User: The target is a DUF4878 domain-containing protein from an unclassified Campylobacter.

Target sequence: MKKLLSFATLAIMFVACGSDTPDVVVKKCYNAFFEGDAKQFAKCFYFQSEDERREYTKRLTEDLSYIKTKIVEKGGIKSIETNILDISESKAKVSSVITHNNGRTENHKMNLTKINNTWYMDEKF

Starting nanobody, numbered sequentially: QVQLQESGGGLVQAGGSLRLSCAASGYSISIYNIGWYRQAPGKEREFVAAIGRGGNTKYADSVKGRFTISRDNAKNTVYLQMNSLKPEDTAVYYCAALPPGLPYGIYWGQGTQVTVSS

A model of the two together, with the target as the first chain:
């Protein structure tokens, strides 16, 4: 009993330090975008350097009020649901359903690539 | 702030060609996806073509094989080569810079008119 509790506690600690799954990554990233959180949104993508990520974040932060205004004009977001459609060691595909406050839904698919044990959203095209 | 300016529009005969340019100033566009959109009078704005920050491209079915998008990050510019133009291509053409992974343009140009006469 005591060894099982210690083992379970250690497993929980390692799981808490592990990377998010691809569907959780996509949900967090869409939430950050619709909340206007440029810093958190920039972490969703792989950049060649931290200088590139910092510059991207700076530009989005400078436009934060514009981004929030456009989100509000479109009625805002009620919920985001994500599901893994396909996953391999380094590639994943995630579906998302974005529900607007007026009840309208959007459906998207996102490819992800795992780099250094972290899932990043690929460019959408 | 990134500022986008379209150029290269004009009047052209059906079957002709135009090359549109989208020049960016302020910050580098190397971290954005760039899209071309068009709007004809009385119609909603529609997607034409896009080029990813990694160089991949996508085209609307109506322009595939006739239009080619390219980017020159050193010149901070994106191009749309339009061949075999049709009267149906008549519209104001806009370029936009989009965050990676999302179809929402953050920065938009003012547009350039393309008119294709029959």
């Amino acid at each position: 009993m005591k060894k099982l509790l210690s083992f379970a506690t250690l497993a929980i600690m390692f799981v808490a330090c592990g990377s998010d799954t691809p569907d959780v990554v996509v949900k967090k990233c869409y939430n950050a975008f619709f909340e206007g959180d440029a810093k958190q949104f920039a972490k969703c993508f792989y950049f060649q350097s931290e200088d590139e990520r910092r510059e991207y974040t700076k530009r989005l932060t400078e436009d934060l009020s514009y981004i929030k205004t456009k989100i509000v004009e479109k009625g805002g977001i009620k919920s985001i649901e994500t599901n893994i459609l396909d996953i391999s060691e380094s590639k994943a595909k995630v579906s998302s359903v974005i529900t607007h406050n007026n009840g309208r839904t959007e459906n998207h698919k996102m490819n992800l690539t795992k780099i250094n044990n972290t899932w990043y959203m690929d460019e959408k095209f | 702030q990134v500022q986008l300016q379209e150029s290269g529009g004009g009047l052209v005969q059906a079957g002709g060609s135009l090359r549109l340019s989208c020049a960016a100033s302020g910050y580098s566009i190397s971290i954005y996806n760039i899209g071309w959109y068009r709007q004809a009078p009385g119609k909603e704005r529609e997607f034409v073509a896009a080029i990813g920050r990694g160089g991949n491209t996508k085209y609307a079915d109506s322009v595939k094989g006739r239009f080619t998008i390219s980017r020159d990050n050193a010149k901070n510019t994106v191009y749309l080569q339009m061949n075999s133009l049709k009267p149906e291509d008549t519209a104001v053409y806009y370029c936009a810079a989009l965050p990676p992974g999302l179809p929402y343009g953050i920065y938009w140009g003012q547009g350039t008119q393309v008119t294709v006469s029959s």

All structures and binding outcomes here are computed, not measured.

What does L98N/P99L do in the binder's CDR3?

Model: Predicted binding is stronger, and this becomes the best design so far. The starting nanobody has no reliable pose, whereas L99 now rests against the target's helical L60. N98 finds no lasting partner. The leucine pairing plausibly helps, but the two substitutions are not tested separately.

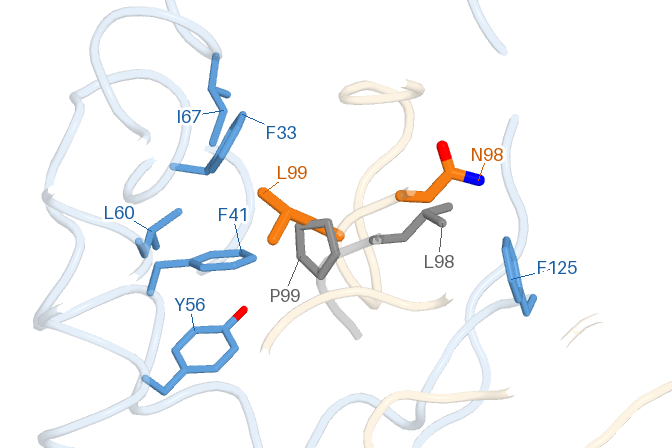
L98N/P99L near target F33, Y56, L60 and F125, with old side chains gray, new ones orange and target residues blue. Each close-up shows one of several predicted models, with close polar atoms joined by dashes; a bond that most other predictions lack is treated as absent in the text.

User: What about I34A in CDR1?

Model: It weakens predicted binding and is dropped. I34 has no consistent target contact, and A34 only grazes the target's F125. The contacts don't explain the loss; alanine may be too small to support the nanobody's own fold.

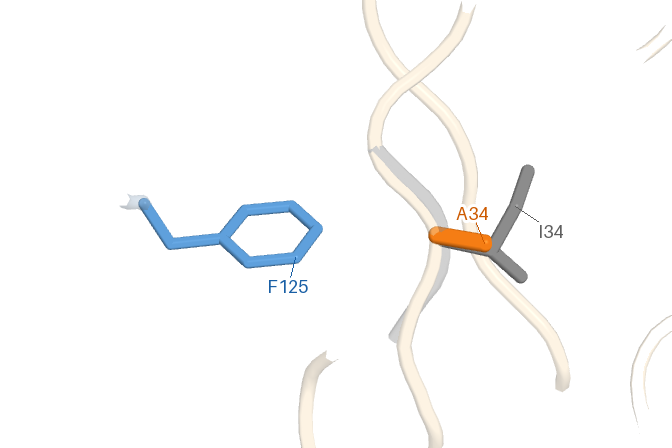
I34A beside target F125, with the old binder overlaid on the new pose.

User: And Y32I/P103E/Y107F, across CDR1 and CDR3?

Model: Predicted binding is much weaker. Beforehand, Y32 hydrogen-bonds to the target's D63, while P103 and Y107 lie against its H108 and Y66. Afterwards the binder cannot be placed with confidence, and no single substitution can be blamed.

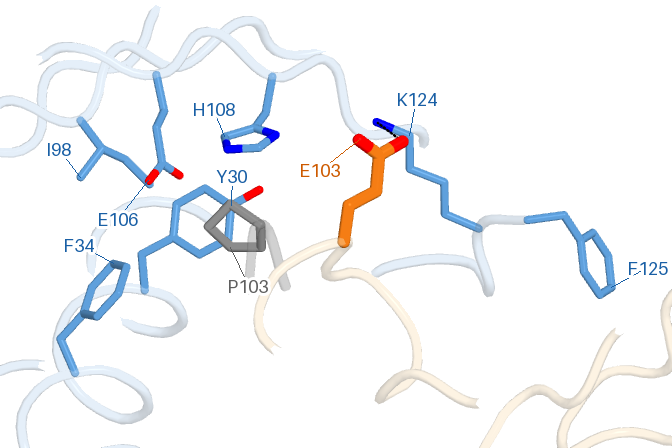
P103E with target Y30, F34, E106 and H108.

User: How does R53L/G101Q fare?

Model: Predicted binding falls sharply. R53 in CDR2 had packed against target F47, Y56 and E123, and the backbone of G101 in CDR3 had hydrogen-bonded to target Y30. The new pose is uncertain. Losing a positive charge near E123 or crowding the glycine's turn could each matter.

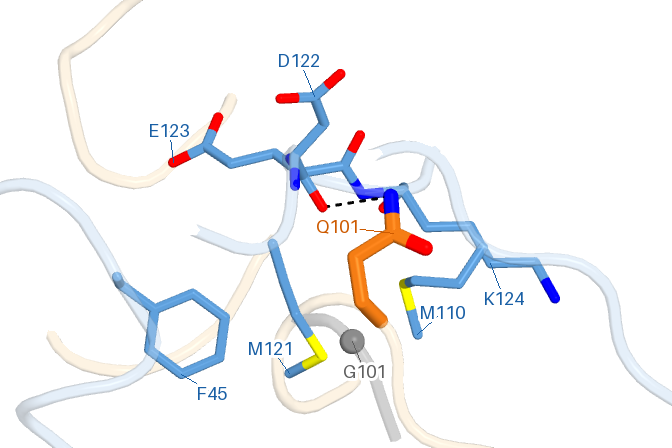
G101Q near target F45, M121 and E123.

User: What happens with G101S/Y104I in CDR3?

Model: The prediction is weaker binding, so the L98N/P99L design stays. Previously G101 bonds to target Y30 and Y104 skims target F34, K74 and E106; now no dependable pose emerges. Even serine may restrict a turn that suits glycine, though Y104I could also be responsible.

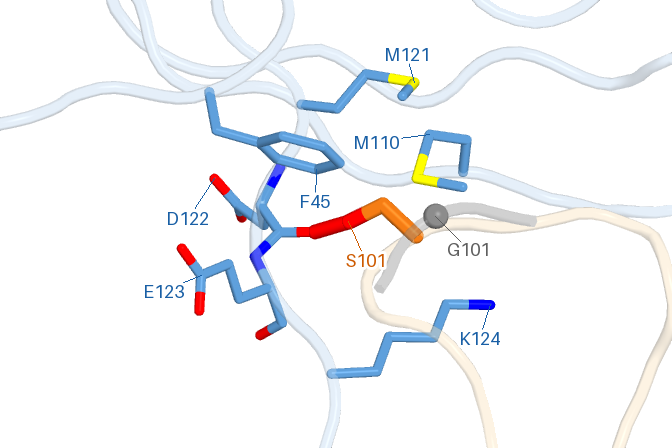
G101S near target F45, M121 and E123.

User: What does G105R do in the same loop?

Model: Predicted binding is much stronger, making this the best design so far. Where glycine had no stable contact, arginine packs against the target's D63 and forms a salt bridge with it. The pose shifts, and the binder's L102 gains contacts with target L60 and I67. A long, positive side chain suits this acidic spot, and the added hydrophobic packing probably contributes too.

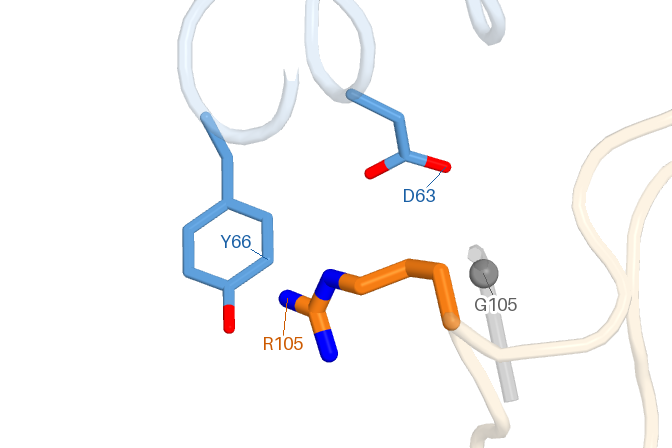
G105R with target D63 and Y66, the old binder overlaid on the new pose.

User: Next, G52T/L102M?

Model: The pair strengthens predicted binding and is carried forward. In CDR2, G52 only brushed target F125, while T52 packs against target E123. In CDR3, M102 keeps leucine's contacts with target F33, L60, D63 and I67 and adds L64, perhaps because flexible methionine fits this largely hydrophobic patch better. The binder's Y107 also gains packing on D63. R105 loses its salt bridge, so the improvement does not depend on that bond.

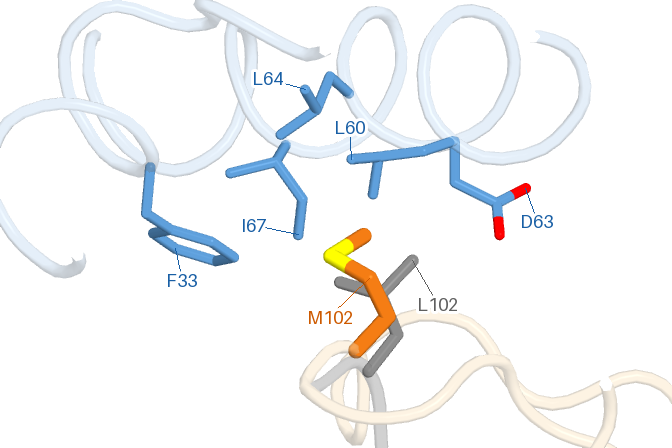
L102M among target F33, L60, D63, L64 and I67.

User: And G35N/G101S/Y107F?

Model: Much weaker binding is predicted. N35 in CDR1, like the glycine, has no steady partner. S101 trades faint contacts for packing on target F45, M121 and E123, plus a hydrogen bond to E123's backbone. But F107 lacks the hydroxyl that bonded to target D63 and moves to Y66. As the pose shifts, the binder's Y27 and P100 lose hydrogen bonds to target R59 and Y56. These losses seem to outweigh the local gain.

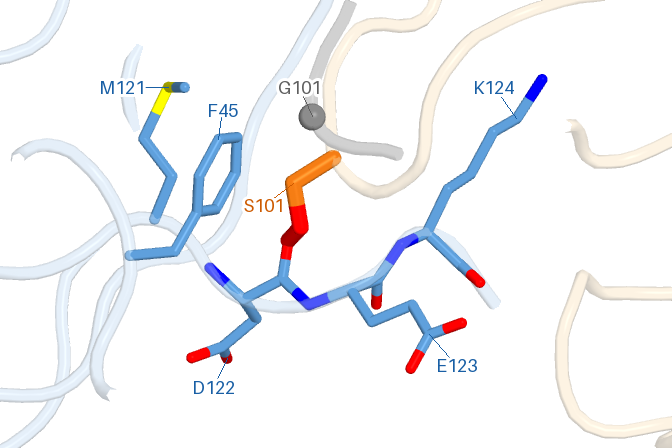
G101S with target F45, M121 and E123, the old binder overlaid on the new pose.

User: What about Y32R/P100L?

Model: Predicted binding drops steeply. Y32 only grazed the target's R59, but P100 in CDR3 sat against its F45, Y56 and E123, with a backbone hydrogen bond to Y56. The variant has no trustworthy pose. Proline's ring may hold the loop in shape, although Y32R clouds that reading.

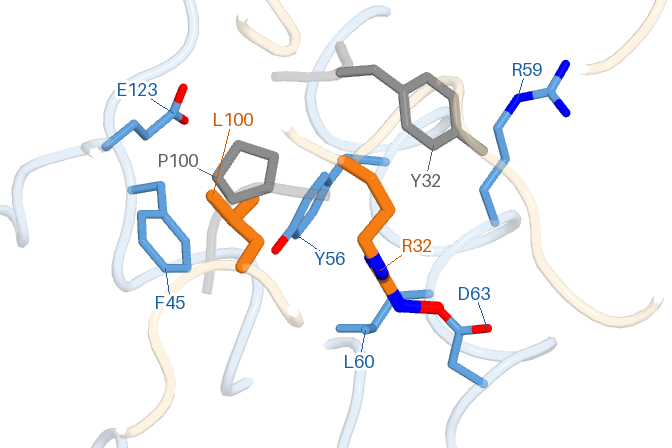
Y32R/P100L near target F45, Y56, R59 and E123.

User: And Y32R/L99G/Y107D?

Model: This is far weaker in predicted binding. R32 gains a salt bridge to target D63, but G99 gives up leucine's packing on target Y56, R59 and L60. D107 leaves D63, possibly repelled by the like charge, and just reaches target Y66 and K70. The binder shifts, its Y27 and I31 lose contacts, and the new salt bridge does not compensate.

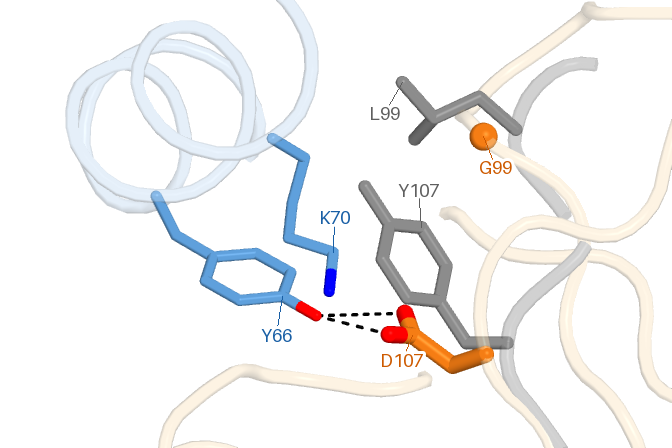
L99G/Y107D with target Y66 and K70, the old binder overlaid on the new pose.

User: What comes of I34V/G54R/K58N, in CDR1 and CDR2?

Model: Predicted binding is stronger, and all three join the best design so far. V34 grazes target F125, where isoleucine had no steady contact. R54 lightly touches target Y46 and I115 as well as E123, which glycine already skimmed. Position 58 has no lasting contact either way, and the binder's I31 loses packing on target E52 and Y56. The contacts don't account for the gain.

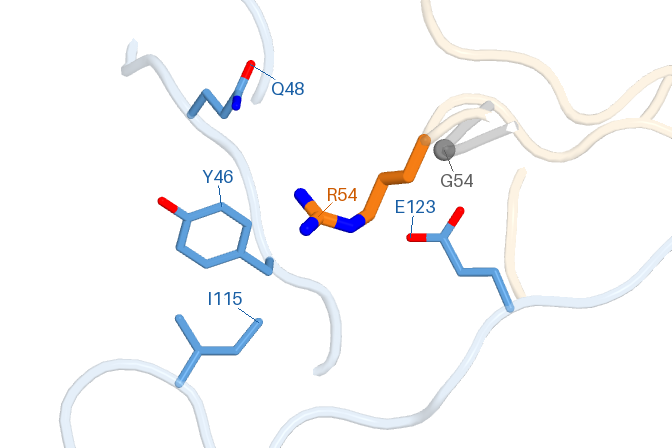
G54R near target Y46, Q48, I115 and E123.

User: How about I31T/L99P?

Model: Predicted binding becomes much weaker. I31 in CDR1 packed along target E55 and R59, whereas the smaller threonine scarcely reaches R59. P99 keeps target Y56 and L60 but swaps R59 for D63. The shifted pose adds polar bonds, yet the binder's Y37 and N98 come off target F125, suggesting that the packing matters more.

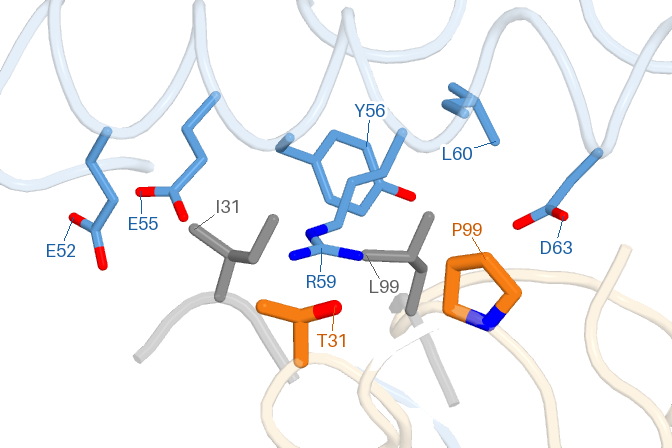
I31T/L99P with target E55, Y56, R59, L60 and D63.

User: And V34W/P100H?

Model: They weaken predicted binding greatly. W34, despite its bulk, only brushes target F125, as valine did. H100 keeps the backbone bond to target Y56 and adds a hydrogen bond to E123, but loses proline's packing on Y56. The binder's Y37 and N98 again lose F125, perhaps because the larger side chains disturb the fit.

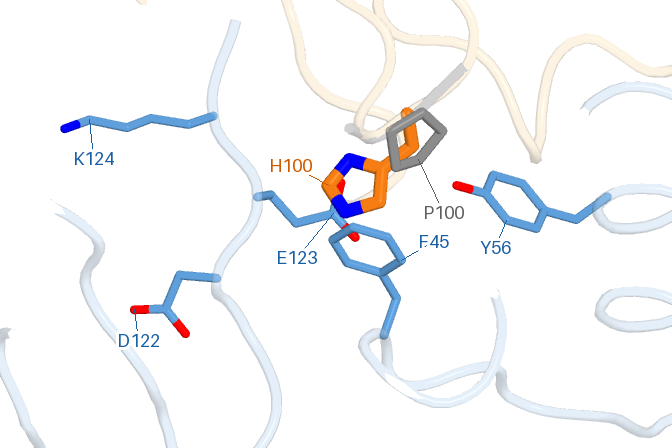
P100H with target F45, Y56 and E123.

User: What does R53L/N98I do?

Model: Predicted binding is far weaker. I98 packs on target F125 just as asparagine did, and L53 still lies against target F47 and E123. Leucine, however, cannot make arginine's salt bridges to target E52 and E123 or its hydrogen bond to the Y46 backbone. That is the likely cost, consistent with the other R53L trial, though neither isolates it.

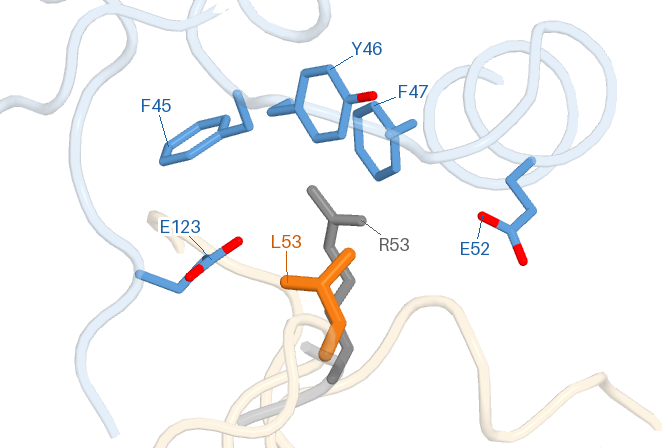
R53L with target Y46, F47, E52 and E123.

User: What about Y27L in CDR1?

Model: This one substitution makes predicted binding much weaker. Tyrosine both packs against the target's R59 and hydrogen-bonds to it; leucine merely grazes D63. The pose shifts, and the binder's I31, Y37 and T52 lose target E55, F125 and E123, respectively. The ring and hydroxyl appear to help position the whole nanobody.

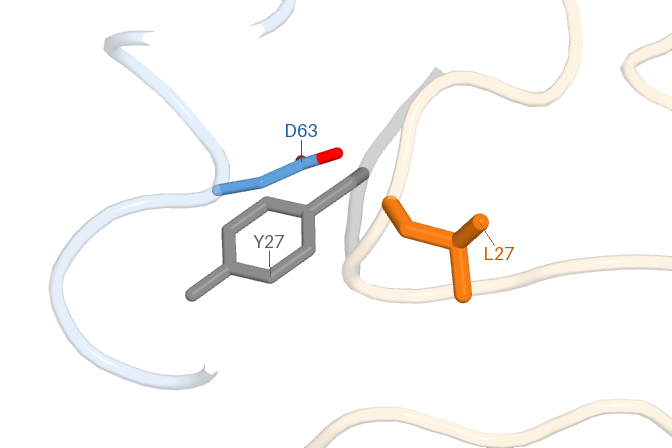
Y27L near target D63, with the old binder overlaid on the new pose.

User: And Y27H/L99F/Y107H?

Model: The result is a large fall in predicted binding. H27 still packs on target R59 but hydrogen-bonds to E62 instead. F99 leaves target Y56 and R59 for F33, D63 and I67, keeping L60. H107 loses tyrosine's hold on target D63 and skims Y66. The binder moves and sheds contacts with target E55, E123 and F125, so these rings seem not to be interchangeable with the residues they replace.

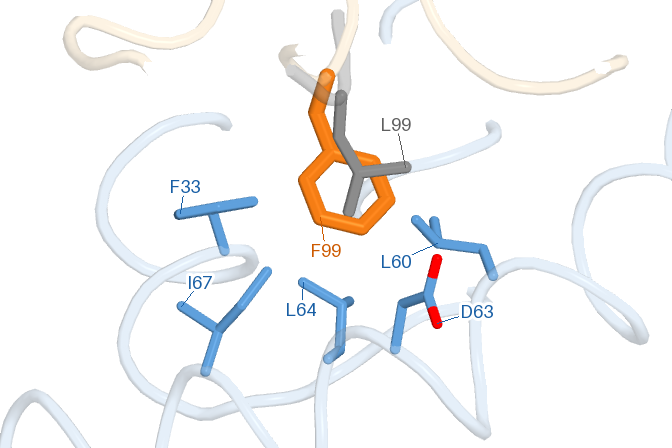
L99F among target F33, L60, D63 and I67, with the old binder overlaid on the new pose.

User: How does Y27F/P100I/R105K turn out?

Model: Predicted binding is weaker. F27, without the hydroxyl, leaves target R59 and only brushes D63. I100 keeps proline's packing partners but loses the backbone bond to target Y56. K105 retains the charge but not arginine's packing on target D63 and Y66. The pose shifts, and the binder's N33 and Y37 lose target F125.

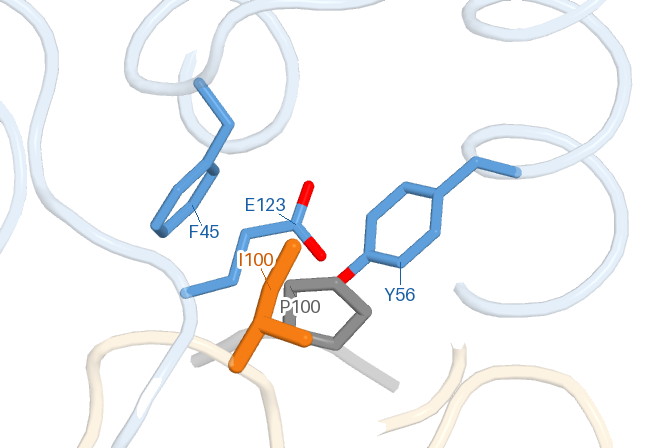
P100I with target F45, Y56 and E123.

User: Which design is best overall?

Model: The one carrying I34V/G52T/G54R/K58N/L98N/P99L/L102M/G105R. Its predicted binding is much stronger than the start's, and its interface is modelled with confidence.

Final sequence: QVQLQESGGGLVQAGGSLRLSCAASGYSISIYNVGWYRQAPGKEREFVAAITRRGNTNYADSVKGRFTISRDNAKNTVYLQMNSLKPEDTAVYYCAANLPGMPYRIYWGQGTQVTVSS

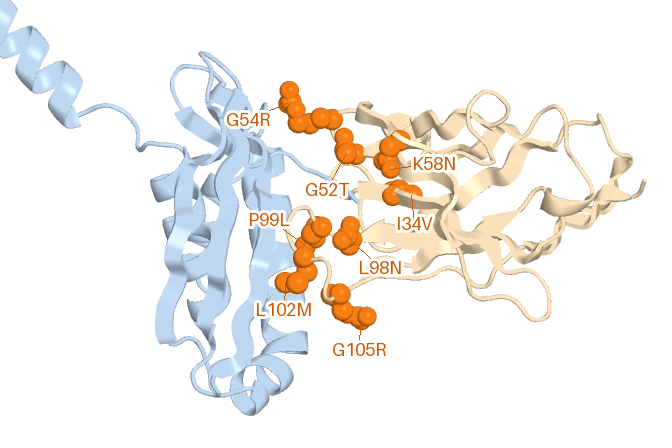
The whole final complex, with the target pale blue, the binder pale orange and side chains that differ from the start as orange spheres.

User: What does this target want from a binder?

Model: The predictions favor hydrophobic CDR3 side chains against its helices: L99 on target Y56, R59 and L60, P100 on F45 and Y56, and M102 and Y104 on F33 and I67. The target's F125 is enclosed by the binder's N33, Y37, A50, A96 and N98.

Around that packing, they favor side chains that both pack and form polar bonds: Y27 at target R59, Y107 at D63, and R53 at E52 and E123. Arginine at binder position 105 lies along target D63 and Y66, while the binder's I31 and T52 add packing on E55 and E123. Single substitutions directly support only Y27, R105 and a residue larger than alanine at 34; the rest is inferred from combinations.

The predictions argue against replacing the binder's Y27, R53, L99, P100, G101 or Y107 with the residues tried, and against gaining polar bonds at the expense of packing around the target's F125.